The target was an antirestriction protein from Alphaproteobacteria.

Target sequence, possibly a single domain: MEFLPKLFGTSLTIIGENSVYTFMEQLCSDYNGGFWQFFETDDGALYMAPDGPARMKLAWDGNGFEGEMSNDAAGIIATLFALSHMSMAFRGADQLAEHYHRLLDFAAEHEDSRMIFAAID

Starting nanobody, numbered sequentially along the chain: QVQLQESGGGLVQAGGSLRLSCVASGRIDSLYYMVWFRQAPGKERKFVAAIGSNGTSAAESVKGRFTISRDNAKNTVHLQMNSLKPEDTAVYYCHSVDMLSNKEYWGKGTQVTVSS

Here is the predicted structure of the unmutated complex.
């Protein structure tokens, strides 16, 4: 199964991918598109992350977060935001919540763990 | 504060068509998805179709028969329901989640009844 259907389910693939990009647009005022990479970790966590720039500045008005982190961590944050929001928008698609929690477990051991958890708090 | 209002429900013969509308009002700038759910008597609410900024989705049970579309000028989402079957009988709800606050909004629902 290709990555995006694995992450979001076949029926929500297009909406899911666009949700991640939309959240990145809201999180990062300097964001203007570019290429993204897809990641599956050894423990089966799935996320998307932009190819660059290597350091990204994110802010979220909803919880007052501001911070600078790697593009990998920024991607994890955007993926977590999308999964959380979609799990409420598409109640009954339980795989979204399962993928959210699996990604949280991965994020807990990430180099930028503090920044990731501050962003989603 | 967001209000969602459905309309267009009614009684229709099997094989017929209905067009539902959901009008959003209030602070709607952060409502990026509009989702239709339906709830038959004694059953849980189930996903029907959704429209986002770029793209749509539909449940397998309605694919090819139901089409979701959006009129941004009127802040309205439509669900065109063709080839209706008695199993489509339900209260249809529109639903959205505020992207910034994660607050959920539900309309009051509109009844669709499909007679055989």
């Amino acid at each position: 199964m290709e990555f995006l259907p694995k992450l979001f389910g076949t029926s929500l693939t297009i909406i899911g991918e666009n949700s991640v990009y939309t959240f990145m647009e809201q999180l990062c005022s300097d964001y203007n598109g570019g290429f993204w990479q897809f990641f599956e970790t050894d423990d089966g966590a799935l996320y998307m992350a932009p190819d660059g720039p290597a350091r990204m500045k994110l802010a979220w008005d909803g919880n007052g977060f501001e911070g600078e982190m790697s593009n990998d961590a920024a991607g994890i944050i955007a993926t977590l935001f999308a999964l959380s929001h979609m799990s409420m928008a598409f109640r009954g698609a339980d795989q979204l919540a399962e993928h959210y929690h699996r990604l949280l477990d991965f994020a807990a051991e990430h180099e930028d763990s503090r920044m990731i958890f501050a962003a989603i708090d | 504060q967001v209000q969602l209002q459905e309309s267009g429900g009614g009684l229709v013969q099997a094989g017929g068509s209905l067009r539902l509308s959901c009008v959003a009002s209030g602070r709607i700038d952060s409502l990026y998805y509009m989702v239709w759910f339906r709830q038959a008597p004694g059953k849980e609410r189930k996903f029907v179709a959704a429209i986002g900024s770029n793209g749509t989705s539909a449940a397998e049970s309605v694919k090819g028969r139901f089409t979701i579309s959006r009129d941004n000028a009127k802040n309205t989402v439509h669900l065109q329901m063709n080839s209706l079957k008695p199993e489509d009988t339900a209260v249809y709800y529109c639903h959205s989640v505020d992207m910034l606050s994660n607050k959920e909004y539900w309309g009051k629902g509109t009844q669709v009844t499909v007679s055989s």

All structures and binding changes were computed rather than measured, and reflect how a predictive model judged each variant's interface.

The first trial introduced G55->L in the binder's CDR2, where glycine only grazed target I14 and I15. Predicted affinity held steady, and the starting design remained the incumbent, the best design so far. The leucine rested against target I14 and N18, while binder Y32 and Y33 gained hydrogen bonds to target N18 and the I15 backbone, respectively. There seemed to be room for a side chain here, but little reward for supplying one.

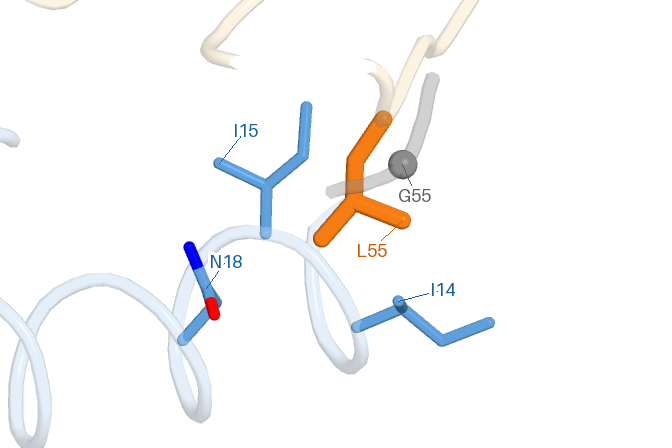
G55->L beside target I14, I15 and N18, with the old residue in gray, the new one in orange and the target in blue. Each close-up shows one of several predicted models, with close polar atoms joined by dashes; the text follows the consensus of the predictions, so the two can differ.

The second trial, Y33->S, replaced a CDR1 tyrosine that lay against target I15 and H85 and hydrogen-bonded to S19. The variant was predicted to associate about as readily as the incumbent and was not retained. Serine only brushed target H85 and A89, although binder N54 now packed against target N18. Despite its contacts, the ring appeared dispensable.

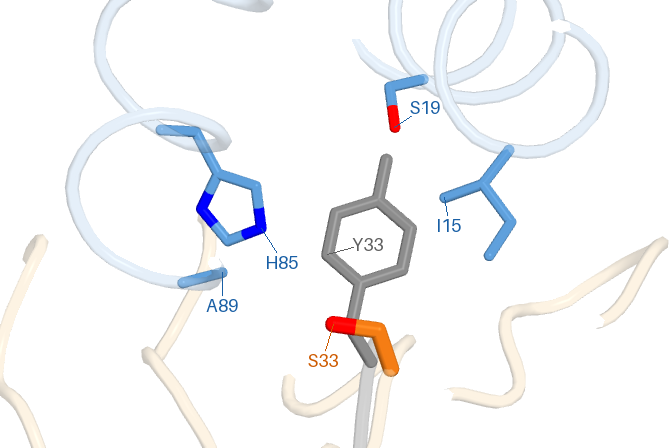
Y33->S with target I15, S19, H85 and A89.

In CDR3, N102->V exchanged an asparagine that rested on target M88. The prediction was for weaker binding, so the incumbent stood. Valine touched the same methionine, and the contacts did not explain the decline. Greater hydrophobicity alone was apparently insufficient here.

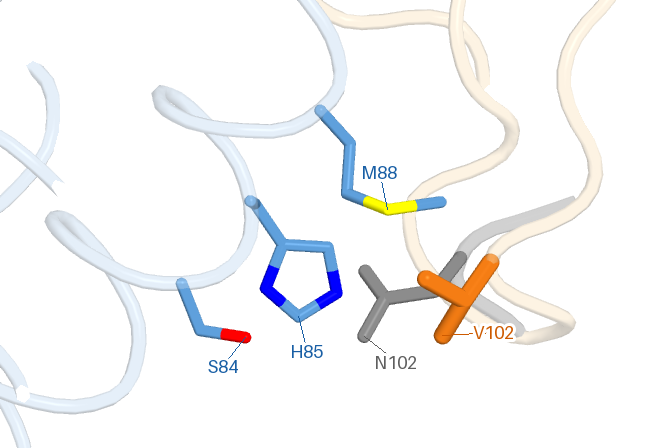
N102->V with target S84, H85 and M88.

V97->G removed a CDR3 side chain that packed against target H85, M88 and A89, at a residue whose backbone also hydrogen-bonded to H85. This variant was expected to bind far less strongly and was discarded. It could not be placed reliably on the target. Glycine probably both emptied a nonpolar contact and loosened the loop that presented the hydrogen bond.

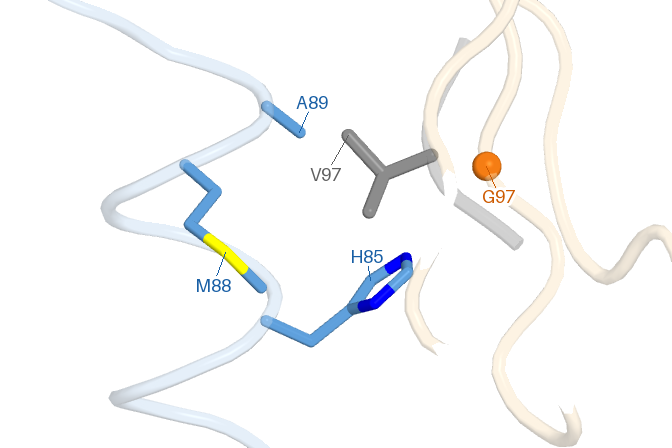
V97->G with target H85, M88 and A89.

The fifth trial combined N54->Q/L100->I. In the binder's CDR2, N54 had a backbone hydrogen bond with target N18, and in CDR3, L100 lay on target W60. Modelled affinity rose, and the double mutant became the incumbent. Q54 packed against N18 in place of the hydrogen bond, and I100 kept the tryptophan contact. Either the longer amide or the differently branched hydrocarbon may have fitted better, but neither mutation was tested alone.

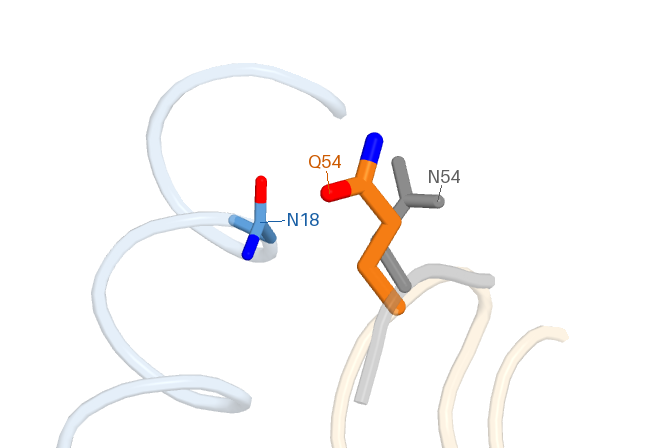
N54->Q with target N18.

N102->F returned to the binder asparagine that contacted only target M88. The variant was predicted to associate more readily than the incumbent and replaced it. The phenylalanine kept M88 and extended to target F23, F81, S84 and H85, while binder M99 lost contact with target Q26. The ring probably succeeded by reaching a largely nonpolar, aromatic pocket that the shorter asparagine and valine had left unfilled.

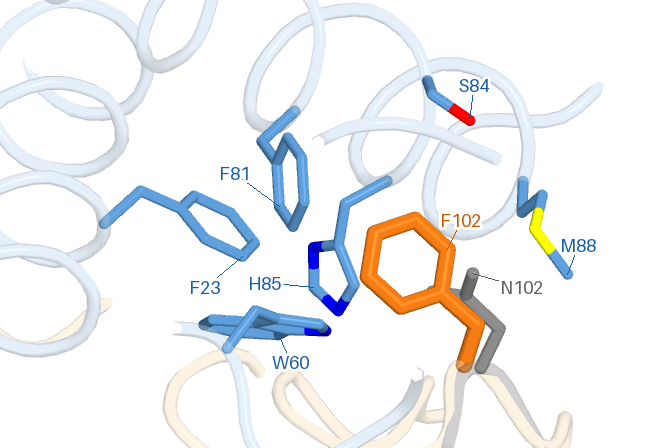
N102->F with target F23, W60, F81, S84, H85 and M88.

F102->D then substituted aspartate for the binder ring in that pocket. Computed binding fell, and phenylalanine was kept. Aspartate reached only target M88. Binder Y32 gained hydrogen bonds to target T22 and the N18 backbone, but binder M99 traded target H85 for Q26, and binder E104 left target M88. A short, charged side chain was presumably a poor replacement for the buried ring.

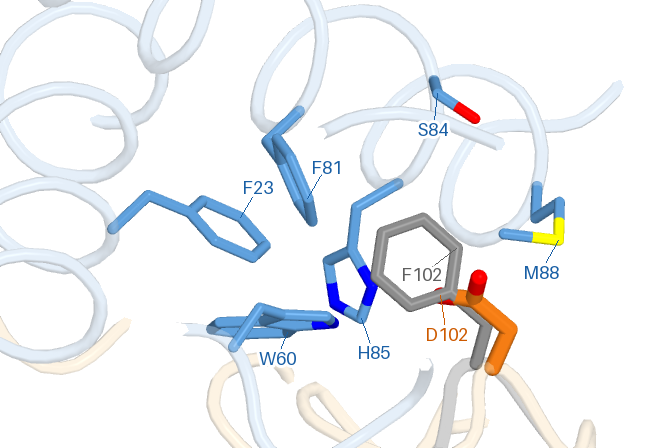
F102->D with target F23, W60, F81, S84, H85 and M88.

The eighth trial, H95->L, altered a CDR3 histidine that hydrogen-bonded to the backbone of target M88 and rested on A89. The variant was expected to bind much more weakly than the incumbent and was rejected. No dependable binding arrangement emerged. Leucine has no polar side-chain atoms, so the lost hydrogen bond was a plausible cause, although the change in shape may also have mattered.

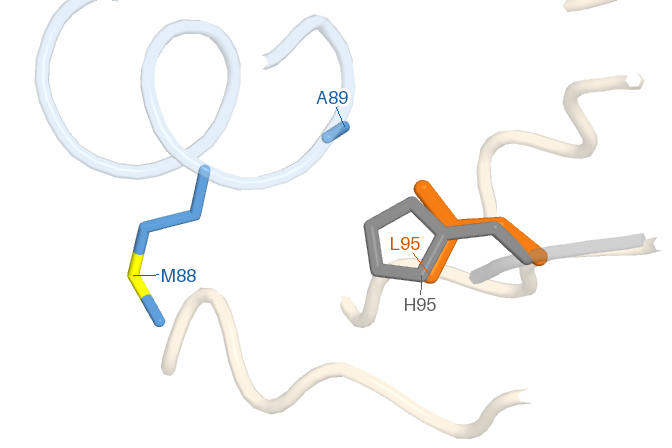
H95->L, superposed on the earlier design's pose, with target M88 and A89.

Q54->D/G55->L changed adjacent CDR2 residues, the glutamine lying against target N18 and the glycine just reaching target I14 and I15. Predicted affinity dropped sharply, and neither mutation was carried forward. L55 again packed against I14 and N18, whereas D54 had no consistent contact with the target. Because G55->L had been neutral in the starting design, suspicion fell on the aspartate or on the pairing, but this trial could not distinguish them.

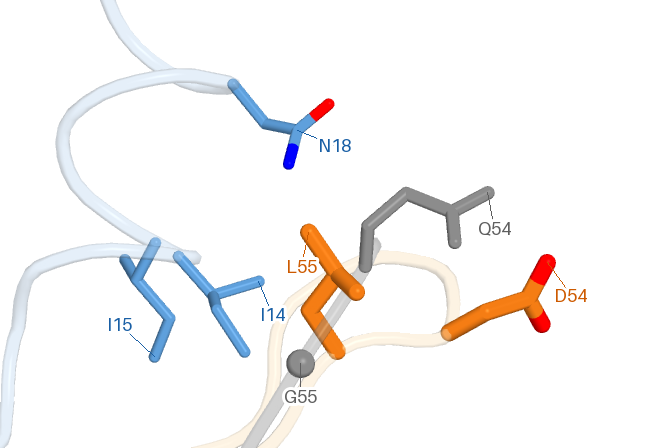
Q54->D/G55->L with target I14, I15 and N18.

Also in CDR2, S57->Y enlarged a serine that hydrogen-bonded to the backbone of target S11. The variant was predicted to associate far less readily than the incumbent, which stayed in place. The tyrosine hydrogen-bonded to S11 and packed against target S11, L12 and I15. Binder Y32 and Y33 gained hydrogen bonds, but Y33 lost its packing on target S19 and binder M99 lost target H85. The bulky ring may have shifted the binder, so that added local contact came at the expense of the wider fit.

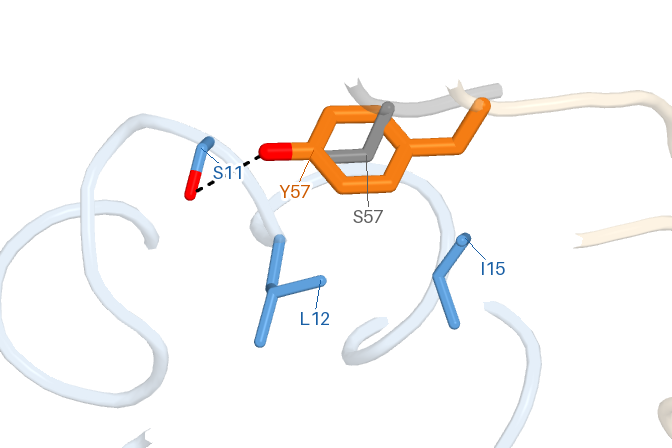
S57->Y with target S11, L12 and I15.

Y32->S shortened a CDR1 residue that lay on target T22 and hydrogen-bonded to Q26. The prediction was for essentially unchanged binding, and the mutation was not adopted. Serine made only marginal contact with target H85, and binder Q54 moved off target N18. The tyrosine had seemingly contributed little on balance, perhaps because water could satisfy the same polar groups.

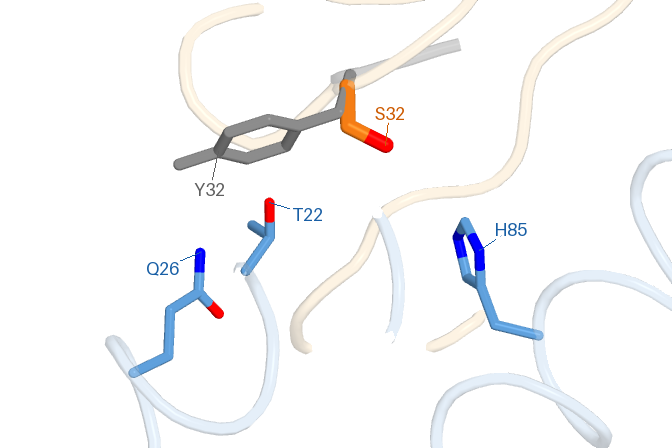
Y32->S with target T22, Q26 and H85.

The twelfth trial, G55->L/F102->N, paired a change at the binder glycine near target I14 and I15 with reversion of the phenylalanine that touched target F23, F81, S84, H85 and M88. The variant was expected to bind less strongly, leaving the incumbent unchanged. L55 met target I14 and N18, and N102 retained only M88. Among other shifts, binder V97 lost its backbone hydrogen bond to target H85. Since the leucine alone had been neutral and N102->F alone favorable, the vacated pocket was the likelier cause.

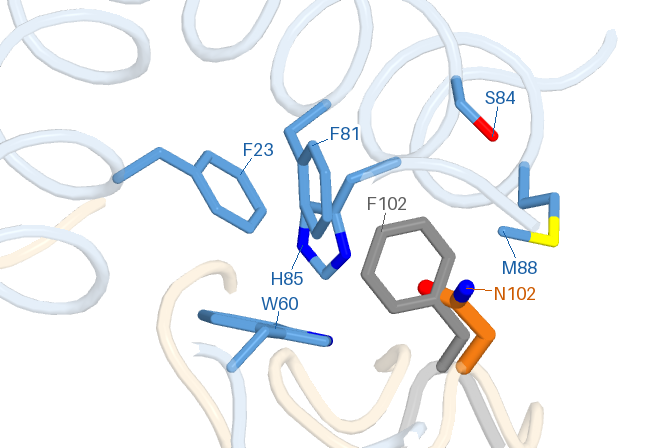
F102->N with target F23, W60, F81, S84, H85 and M88.

G55->V placed a branched side chain at the same binder glycine, on the fringe of target I14 and I15. Modelled affinity stayed level, and glycine was retained. Valine packed against both isoleucines and target N18. However, binder Q54 lost N18, and binder Y33 rearranged its hydrogen bonds and left target H85. As with leucine, contacts appeared to be redistributed without net benefit.

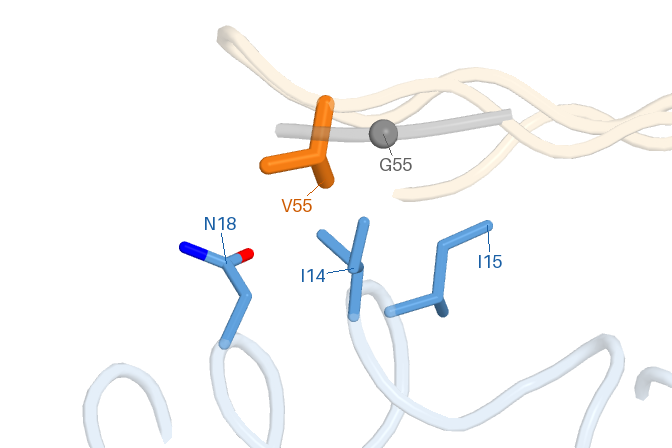
G55->V with target I14, I15 and N18.

Y32->L revisited the CDR1 tyrosine that contacted target T22 and Q26. The variant was predicted to associate more readily than the incumbent and took its place. Leucine gave up the hydrogen bond to Q26 but packed against target T22, F23 and H85, while binder M99 moved from H85 to Q26. It probably fitted the edge of the pocket occupied by binder F102, making nonpolar contact with F23 that neither tyrosine nor serine had offered.

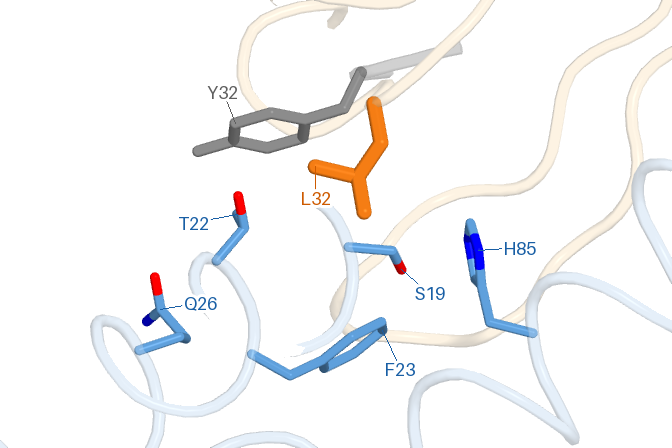
Y32->L with target S19, T22, F23, Q26 and H85.

G55->D put a carboxylate where the binder's glycine skimmed target I14 and I15. Computed binding fell steeply, and the mutation was dropped. The variant yielded no trustworthy pose. Leucine and valine had been tolerated here, so the likely difficulty was not size but the cost of stripping water from a charge beside the isoleucines.

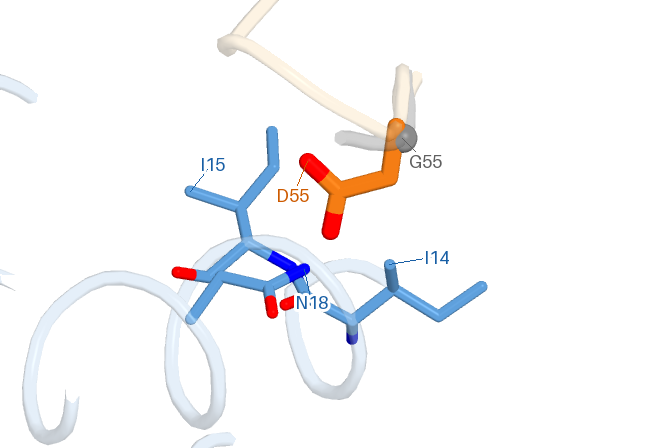
G55->D, superposed on the earlier design's pose, with target I14, I15 and N18.

Y33->R replaced a binder tyrosine that by this stage packed against target I15, H85, A89 and F90 and hydrogen-bonded to H85. The variant was expected to bind far less strongly and was set aside. The binder adopted a different pose, with the arginine against target N18 and Y21 and in a salt bridge with E25. Given the earlier tolerance of serine, the long, charged side chain was probably more disruptive than the loss of the ring.

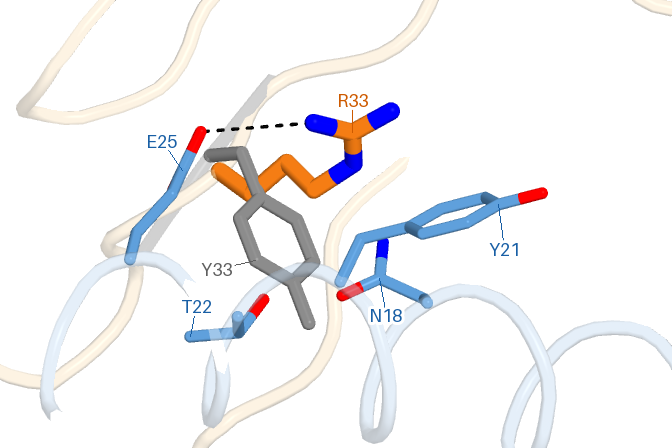
Y33->R with target N18, Y21, T22 and E25, the old binder superposed on the new pose.

F102->M offered a flexible side chain in place of the binder ring that lay against target F23, F81, S84, H85 and M88. Predicted affinity was about the same, so the incumbent was kept. Methionine preserved these contacts except S84, and binder Y33 gained contact with target M86. The pocket therefore appeared to reward nonpolar reach without requiring an aromatic ring.

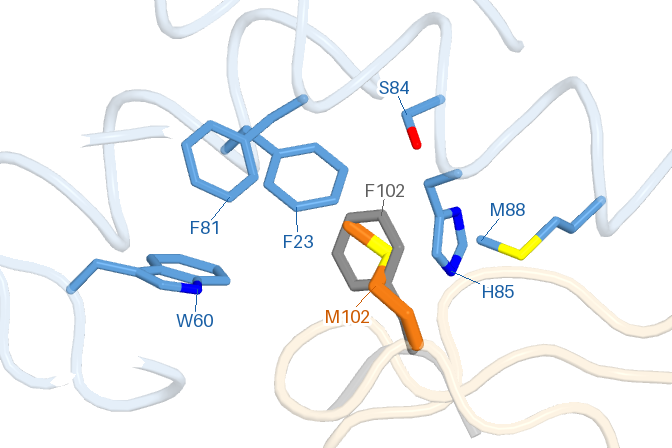
F102->M with target F23, W60, F81, S84, H85 and M88.

The best design overall carried Y32->L/N54->Q/L100->I/N102->F. It was predicted to bind far more strongly than the starting nanobody, and its interface was modelled with confidence.

Final sequence: QVQLQESGGGLVQAGGSLRLSCVASGRIDSLLYMVWFRQAPGKERKFVAAIGSQGTSAAESVKGRFTISRDNAKNTVHLQMNSLKPEDTAVYYCHSVDMISFKEYWGKGTQVTVSS

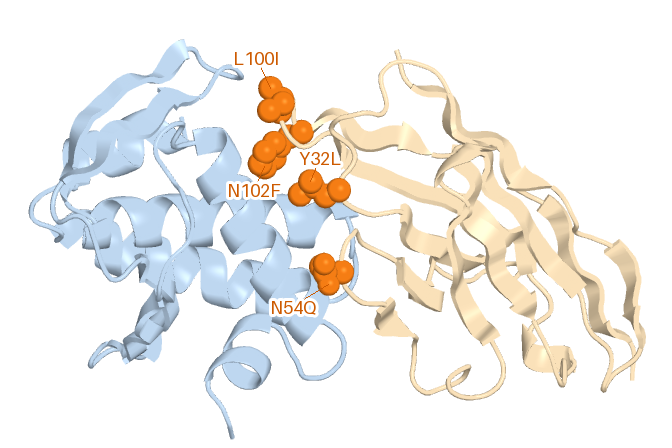
The final complex, with the target in pale blue, the binder in pale orange and side chains that differ from the start as orange spheres.

Taken together, the predictions favored a binder that covered the target's helical surface around F23, F81, H85, M88 and A89 with well-fitted nonpolar side chains. They preferred phenylalanine or methionine at binder position 102 and leucine at 32, along with the original V97 and the hydrogen-bonding H95. Binder Q54 and I100, facing target N18 and W60, were supported only as a pair, and position 57 did better with a small serine than with tyrosine. Binder V35, F37, F47 and A50 surrounded target F90, M99 lay on target T22, F23 and Q26, and E104 formed a salt bridge with target R91, although none of these was varied.

The predictions disfavored short side chains at binder position 102, glycine at 97, leucine at 95, aspartate at 55 and possibly 54, and arginine at 33. Hydrophobic additions at 55 were tolerated but brought no predicted gain. In the models, extra contacts were no guarantee of stronger binding, and the clearest gains came from nonpolar side chains that reached the pocket around target F23 and H85.